# Tuning a minibinder against an acyloxyacyl hydrolase

The target is acyloxyacyl hydrolase from Ignavibacterium sp., possibly a single domain of it: MKDSISESIQRLIIILLLLSPYLLAQETEQESNFSIGIGNSLYNNIKTNQLIIFYKLNELSPNIGDFNINSDANFELISINSSRIMVVGFVPMLRYNLHIRNVNLFFSGGIGFNFLNNHNIGTRNLGGHFIFSDMISAGIKILDSDFMSIEMSYLIRHISNAGIFDSNEGFNSQYLVFTLAI

The starting binder has 64 residues in four helices: LSEKLEKLLRKGGITLAFFYVFALDDEELEFMFSAAAGFFGITDPEERKELYKEFKEFMDSLLQ

Backbone model:
């Protein structure tokens, strides 16, 4: 059982400090890239608290100009009323980087595959436990140093079964996302 | 800790810590852990179950 958000954040901080020897170990084969987002539904009549985590699994692209392609794992929690829905998935993401003056912007989009632990989000029926996701985002690099970068972005995410099942109401979300790359 | 659990913590420890703190119950935690372990390369379901038990015991001990 989880208590308040504040207590959960305190526990998270303590655990991250205690795990620091493992989190700081060098033996990763790829650049660490971690994103956390907070958000809500885009429906006026549906109130949610939502959390999403992205973890970069692979860099798929050869760089073609300012474009690259990555594949990410996503881990999403959607809280509505007294219930929670967990979504896990895999999403190839196309990213476009734009350099204007002293500002680094980026735009991303992707289509992914996801599993839910429940096929309903409140009263919206997604038709099954296997769904697709569509995402678009735009963001800005707010810190770029030799050893780390931090980005902030706005993400719109749609999940649906794309007509595979009889019921397909879909669910639309927005997120503010922070990304740390080391 | 087993070598595989250490590797998982190095690859996705922040993600796993998030799951541990925010999951409502053991079923949710195991679901998220198994998905993450699979993405990080542990493809055998029985191995993921064993690693989950090890993960849970380790994380519980950190807060003792």
């Amino acid at each position: 059982m989880k208590d308040s958000i504040s207590e959960s954040i305190q526990r998270l901080i303590i655990i991250l400090l205690l795990l620091s020897p493992y989190l700081l170990a060098q033996e990763t084969e790829q650049e660490s890239n971690f994103s956390i987002g907070i958000g809500n539904s885009l429906y006026n009549n549906i109130k949610t608290n939502q959390l999403i985590i992205f973890y970069k699994l692979n860099e798929l692209s050869p760089n073609i100009g300012d474009f690259n392609i990555n594949s990410d794992a996503n881990f999403e929690l959607i809280s509505i009323n007294s219930s929670r829905i967990m979504v896990v998935g895999f999403v190839p993401m196309l990213r476009y980087n734009l350099h204007i003056r002293n500002v680094n912007l980026f735009f991303s989009g992707g289509i992914g595959f996801n599993f839910l632990n429940n096929h309903n989000i409140g009263t919206r029926n997604l038709g099954g436990h296997f769904i697709f996701s569509d995402m678009i985002s735009a963001g800005i690099k707010i810190l770029d140093s030799d050893f780390m970068s931090i980005e902030m972005s706005y993400l719109i995410r749609h999940i649906s079964n794309a007509g595979i099942f009889d019921s397909n109401e879909g669910f639309n979300s927005q997120y503010l996302v922070f990304t740390l790359a080391i | 800790l087993s070598e595989k659990l250490e590797k998982l913590l190095r690859k996705g420890g922040i993600t796993l810590a998030f799951f541990y703190v925010f999951a409502l119950d053991d079923e949710e935690l195991e679901f998220m852990f198994s998905a993450a372990a699979g993405f990080f390369g542990i493809t055998d379901p029985e191995e993921r179950k064993e690693l989950y038990k090890e993960f849970k015991e380790f994380m519980d001990s950190l807060l003792q």

The site is largely hydrophobic. A helical stretch of the target contributes Leu12, Ile15, Leu16, Leu19, Tyr22 and Leu23, while its strands contribute Phe34, Tyr55, Phe75, Arg84, Met86 and Val88. Binder helices 1 and 4 lie against the helical stretch, helix 3 lies on the strands, and helix 2 touches both.

All structures and binding outcomes here come from a model, and none is measured. Each design is built on and compared with the reference, the best design up to that point.

## G13N

Binder Gly13, early in helix 2, only grazes target Leu19 and Leu23. What does an asparagine do here?

Result: G13N is predicted to strengthen binding and becomes the reference. Asn13 rests against target Leu23, and the backbones of binder residues 10, 13, 14 and 15 gain hydrogen bonds to target Glu31. Anchoring that target loop probably helps.

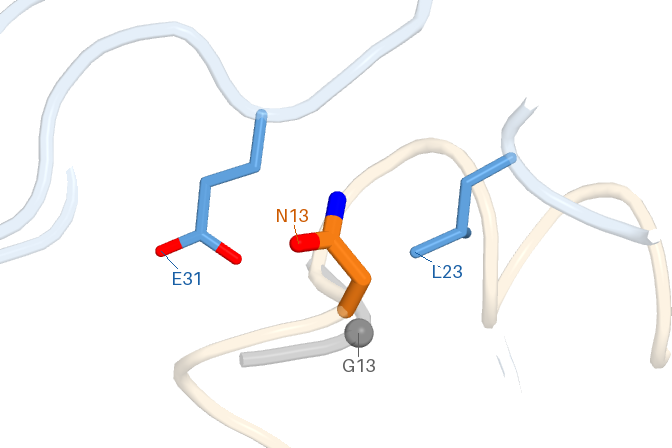
G13N beside target Leu23 and Glu31, with the old side chain gray, the new one orange and target residues blue. Only one of the repeated predictions is pictured each time, with dashes for its possible hydrogen bonds; the description keeps to bonds found in a majority of the models.

## N13P

Binder Asn13 touches target Leu23 and bonds through its backbone to target Glu31. How does proline compare?

Result: Predicted binding strengthens again, and Pro13 is kept. It sits against target Tyr22, Leu23 and Glu31, while binder Lys11 gains a salt bridge to target Glu29. Proline often suits the start of a helix, and its nonpolar packing may outweigh the hydrogen bonds lost at binder positions 10 and 13.

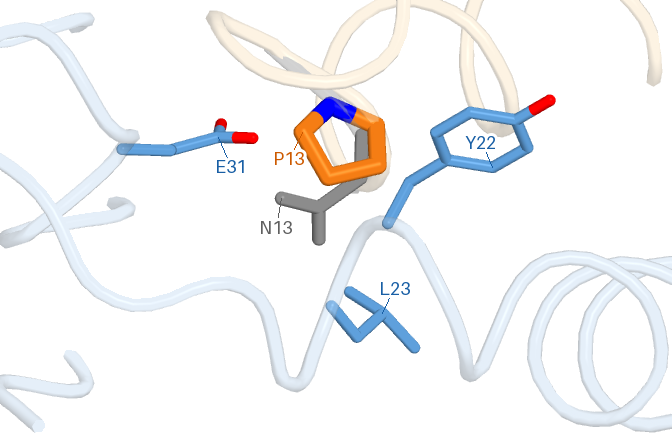
N13P with target Tyr22, Leu23 and Glu31.

## M32F

Binder Met32, in helix 3, lies against target Phe75 and Met86. What happens with phenylalanine?

Result: M32F is predicted to weaken binding greatly, so the reference stands. The model cannot place this binder reliably. A rigid ring may fit this version of the interface less easily than flexible methionine, but there are no dependable contacts to check.

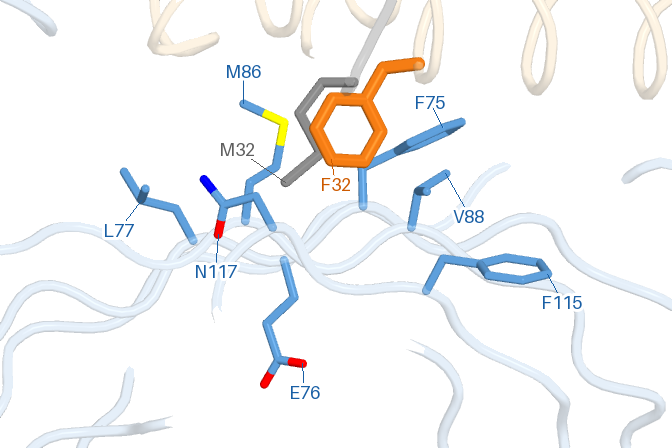
M32F with nearby target residues, including Phe75, Leu77 and Met86.

## F31L

Next door, binder Phe31 contacts target Met86, Val88, Phe115 and Asn117. Can leucine take its place?

Result: Predicted binding is much weaker, again with no trustworthy placement, and Phe31 stays. Leucine is hydrophobic too, but may lack the breadth to cover this patch.

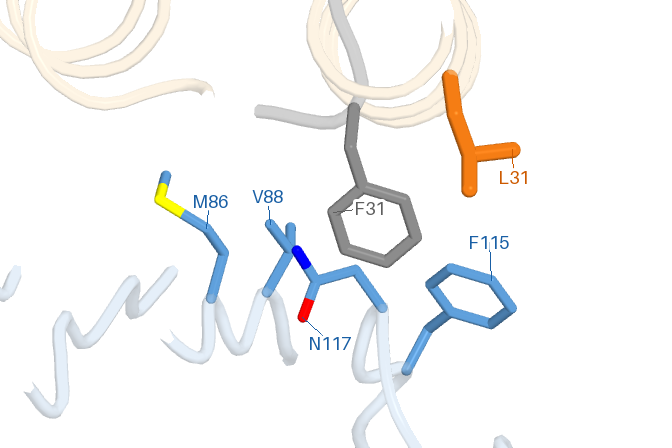
F31L with target Met86, Val88, Phe115 and Asn117.

## L24E

Binder Leu24, in the loop between helices 2 and 3, leans on target Arg84. What does a negative charge do here?

Result: The mutation is predicted to weaken binding and is set aside. Glu24 forms a salt bridge with target Arg84, but binder Lys11 loses its salt bridge to target Glu29 and its backbone bond to target Glu31. Those losses may cost more than the new pairing earns.

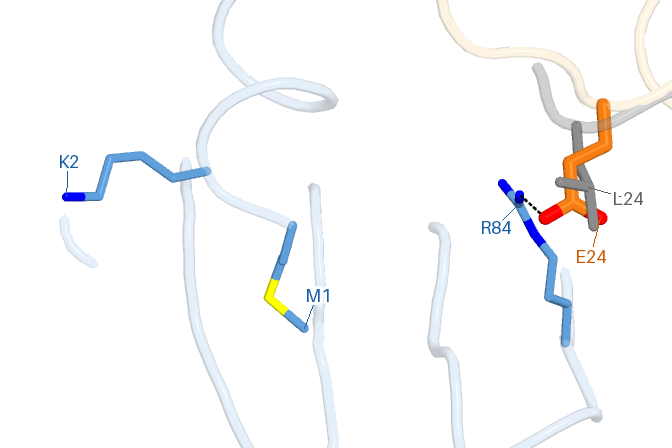
L24E with target Met1, Lys2 and Arg84.

## F18A

Binder Phe18, in helix 2, presses against target Leu12, Phe34, Ile36 and Ile53. What follows from trimming it to alanine?

Result: F18A is predicted to strengthen binding greatly, making it the new reference. Ala18 touches only target Phe34, but binder Ile14 now reaches target Leu16, binder Phe22 reaches target Ile36, and binder Ala35 reaches target Phe75. The bulky ring may have kept the surrounding surfaces from settling together.

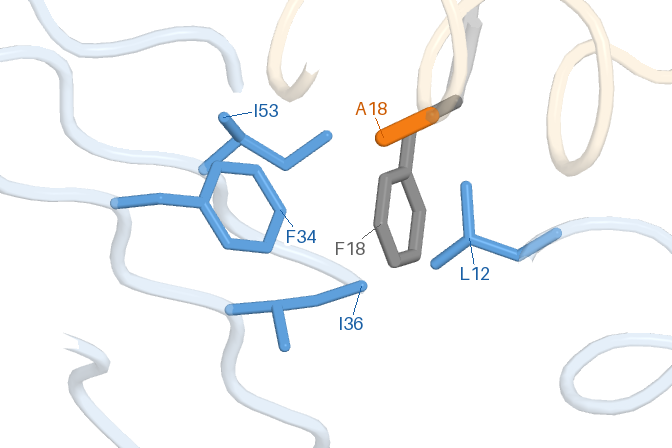
F18A with target Leu12, Phe34, Ile36 and Ile53.

## F31P

In this reference, binder Phe31 covers target Met86, Val88 and Asn117. How does proline fare?

Result: The model predicts far weaker binding, and the mutation is dropped. Pro31 merely brushes target Phe115, and binder Lys11 and Pro13 lose contacts with target Glu31. Losing the broad ring is a likely cause, and proline may also distort helix 3.

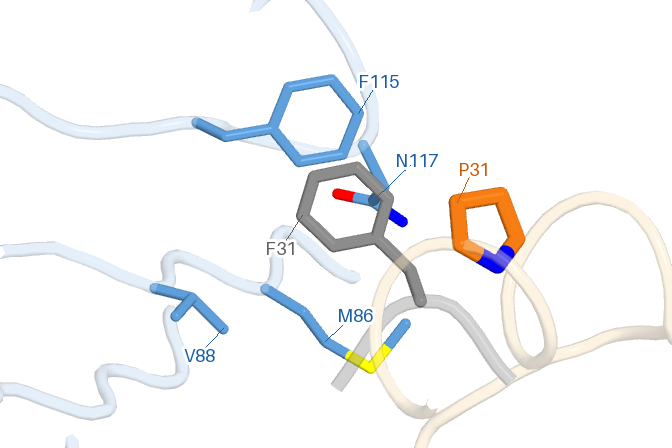
F31P with target Met86, Val88, Phe115 and Asn117.

## F31A

Alanine favors helices. Can it replace binder Phe31 against target Met86, Val88 and Asn117?

Result: F31A is predicted to weaken binding sharply, with no reliable bound arrangement, so Phe31 remains. Leucine, proline and alanine all lose heavily here, which suggests the large aromatic surface matters.

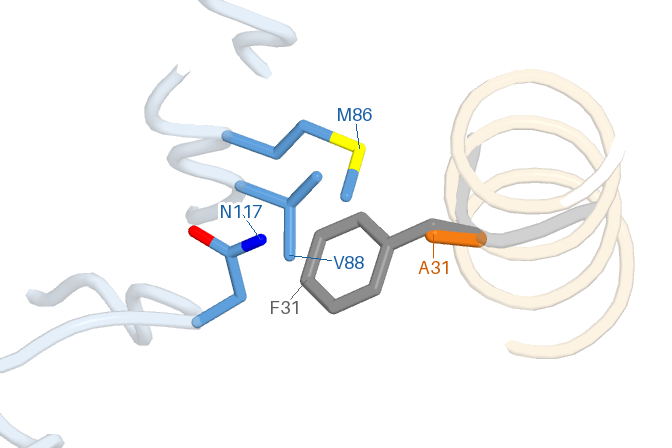
F31A overlaid on the reference's pose, with target Met86, Val88 and Asn117.

## L24E+M32F

Binder Leu24 touches target Arg84, and binder Met32 now contacts target Phe75, Leu77 and Met86. What do glutamate and phenylalanine do together, with Ala18 in place?

Result: The pair is predicted to strengthen binding, and both mutations join the reference. Glu24 forms a salt bridge with target Arg84 and touches target Lys2. Phe32 keeps methionine's partners and adds target Glu76.

Each mutation lost on its own, but that was before F18A. They may help each other, or Ala18 may let the binder sit in a way that suits them. Neither can take the credit alone.

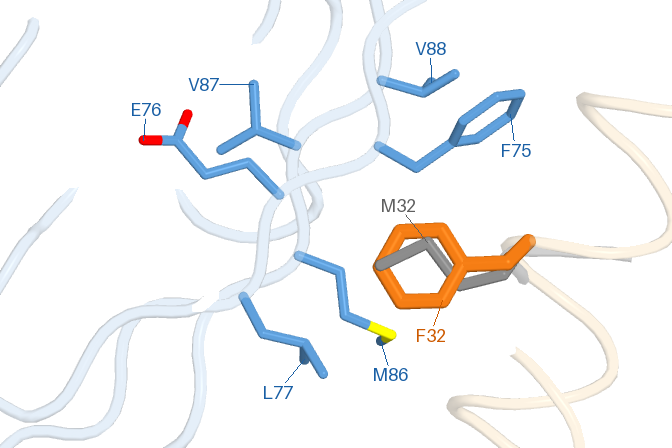
M32F, within L24E+M32F, with target residues including Phe75, Glu76, Leu77 and Met86.

## K11H+F32Y

Binder Lys11, at the end of helix 1, uses its backbone to hydrogen-bond with target Glu31 and Tyr55. Binder Phe32 lies on target Phe75, Glu76, Leu77 and Met86. How do histidine and tyrosine compare?

Result: Together they are predicted to weaken binding greatly, and neither is kept. His11 retains the backbone bonds and adds a hydrogen bond to target Glu29. Tyr32 bonds to the backbone of target Glu76 but loses target Leu77. These contacts do not explain so large a drop or single out either mutation.

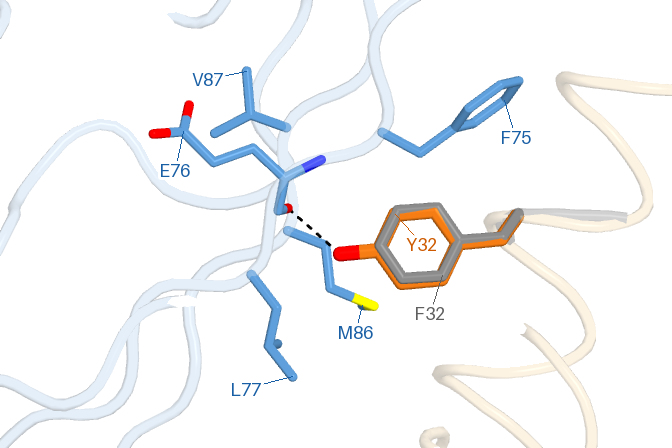
F32Y, within K11H+F32Y, with target residues including Phe75, Glu76, Leu77 and Met86.

## V21E+F40I

Binder Val21, in helix 2, nestles against target Ser8, Arg11 and Leu12. Binder Phe40, in helix 3, touches target Tyr55. What do glutamate and isoleucine bring?

Result: Predicted binding weakens substantially, leaving the reference unchanged. Glu21 gains a hydrogen bond to target Ser8 and a salt bridge to target Arg11, but loses target Leu12. Ile40 makes no lasting contact, and binder Lys11 and Ile14 lose their bonds to target Glu31. Lost packing and loop anchoring are plausible causes, though the two mutations cannot be separated.

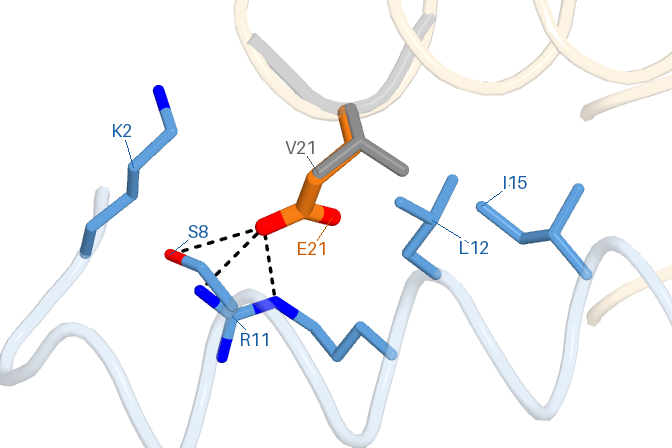
V21E, within V21E+F40I, with target residues including Ser8, Arg11 and Leu12.

## I14W

Binder Ile14, in helix 2, contacts target Leu16 and Phe34, and both touches and hydrogen-bonds to target Glu31. What does the larger tryptophan do?

Result: Predicted binding is about the same, so Ile14 stays. Trp14 keeps those contacts and extends to target Leu180 and Ile182. There seems to be room here, but little reward for filling it.

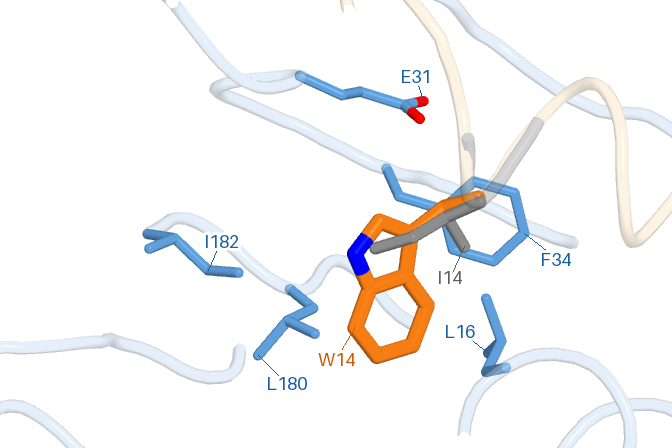
I14W with target Leu16, Glu31, Phe34, Leu180 and Ile182.

## F22A

Binder Phe22, late in helix 2, touches target Met1, Ser8, Ile36 and Leu51. How does alanine compare?

Result: F22A is predicted to leave binding essentially unchanged and is not adopted. The ring's contacts vanish, while the backbones of binder Ala22 and Val21 bond to target Arg84 and Arg11, respectively. These bonds may compensate, or the ring may contribute little.

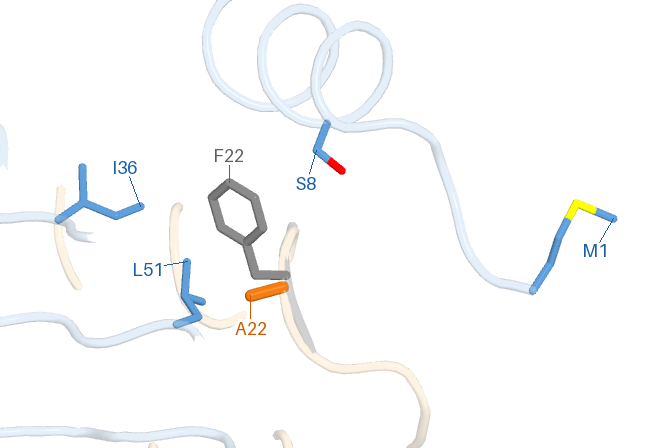
F22A with target Met1, Ser8, Ile36 and Leu51.

## K11P

The backbone of binder Lys11 bonds to target Glu31 and Tyr55. What happens with proline here?

Result: K11P is predicted to weaken binding severely, and Lys11 is retained. The bond to target Tyr55 survives, but the one to the target Glu31 backbone disappears. Proline has no backbone NH to donate, which probably explains the loss.

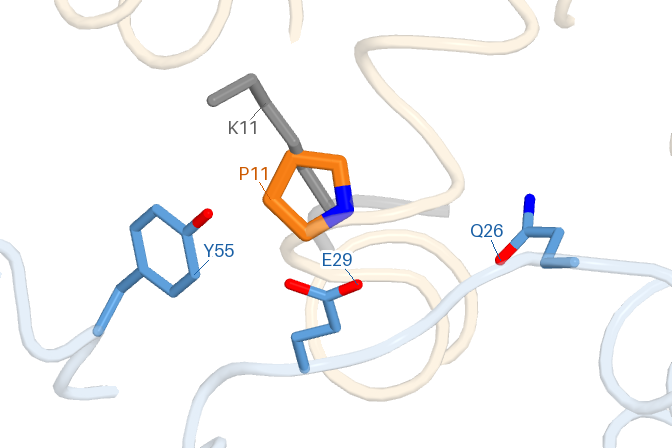
K11P with target Gln26, Glu29 and Tyr55.

## P13R

Binder Pro13 rests on target Leu23 and Glu31. How does a long, charged arginine fare?

Result: The model predicts little change in binding, and Pro13 stays. Arg13 touches target Leu16 and Leu23, and the backbones of binder residues 10 and 13 regain bonds to target Glu31. Binder Glu6 and Leu63 lose contacts elsewhere, so the changes may balance. Proline's rigidity appears optional.

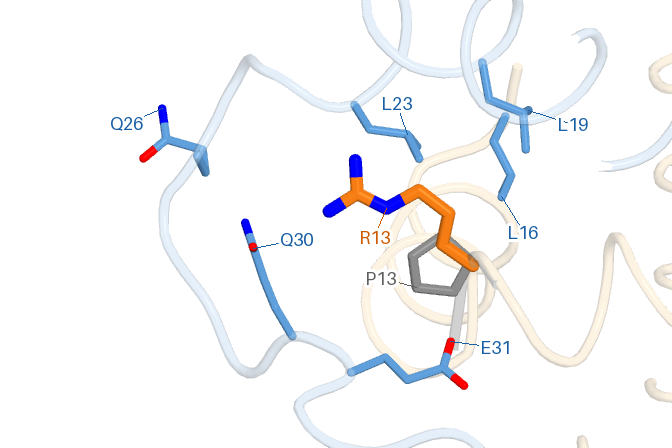
P13R with target residues including Leu16, Leu23 and Glu31.

## The final design

The best design overall comes from L24E+M32F and carries G13P+F18A+L24E+M32F relative to the start: LSEKLEKLLRKGPITLAAFYVFAEDDEELEFFFSAAAGFFGITDPEERKELYKEFKEFMDSLLQ

It is predicted to bind far more strongly than the starting binder, and its interface is modelled with confidence.

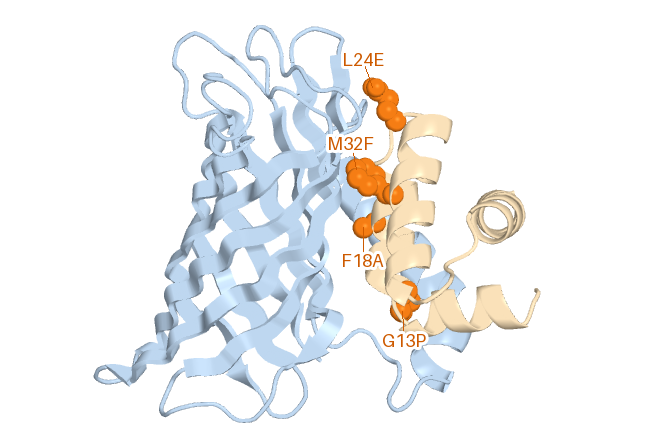
The final complex, with the target pale blue, the binder pale orange and side chains that differ from the start as orange spheres.

## What this target wants

The predictions favor hydrophobic coverage of the target's strands. Binder Phe31, over target Met86 and Val88, is the clearest requirement, so avoid shrinking it. Binder position 18 has the opposite preference, with alanine far ahead of phenylalanine. Binder Glu24 beside target Arg84 and binder Phe32 beside target Phe75 are favored as a pair with Ala18 present, but not singly in the earlier background.

The predictions also favor backbone hydrogen bonds from binder positions 11, 14 and 15 to target Glu31. Avoid proline at binder position 11. At binder position 13, proline or arginine can pack against target Leu23. Binder position 14 accepts isoleucine or tryptophan, and position 22 accepts phenylalanine or alanine.

Binder Val21 and Phe40 are safest kept hydrophobic and unchanged, though they were only altered together. Avoid K11H+F32Y as well. On this largely nonpolar site, a new salt bridge or hydrogen bond is no guarantee of stronger predicted binding.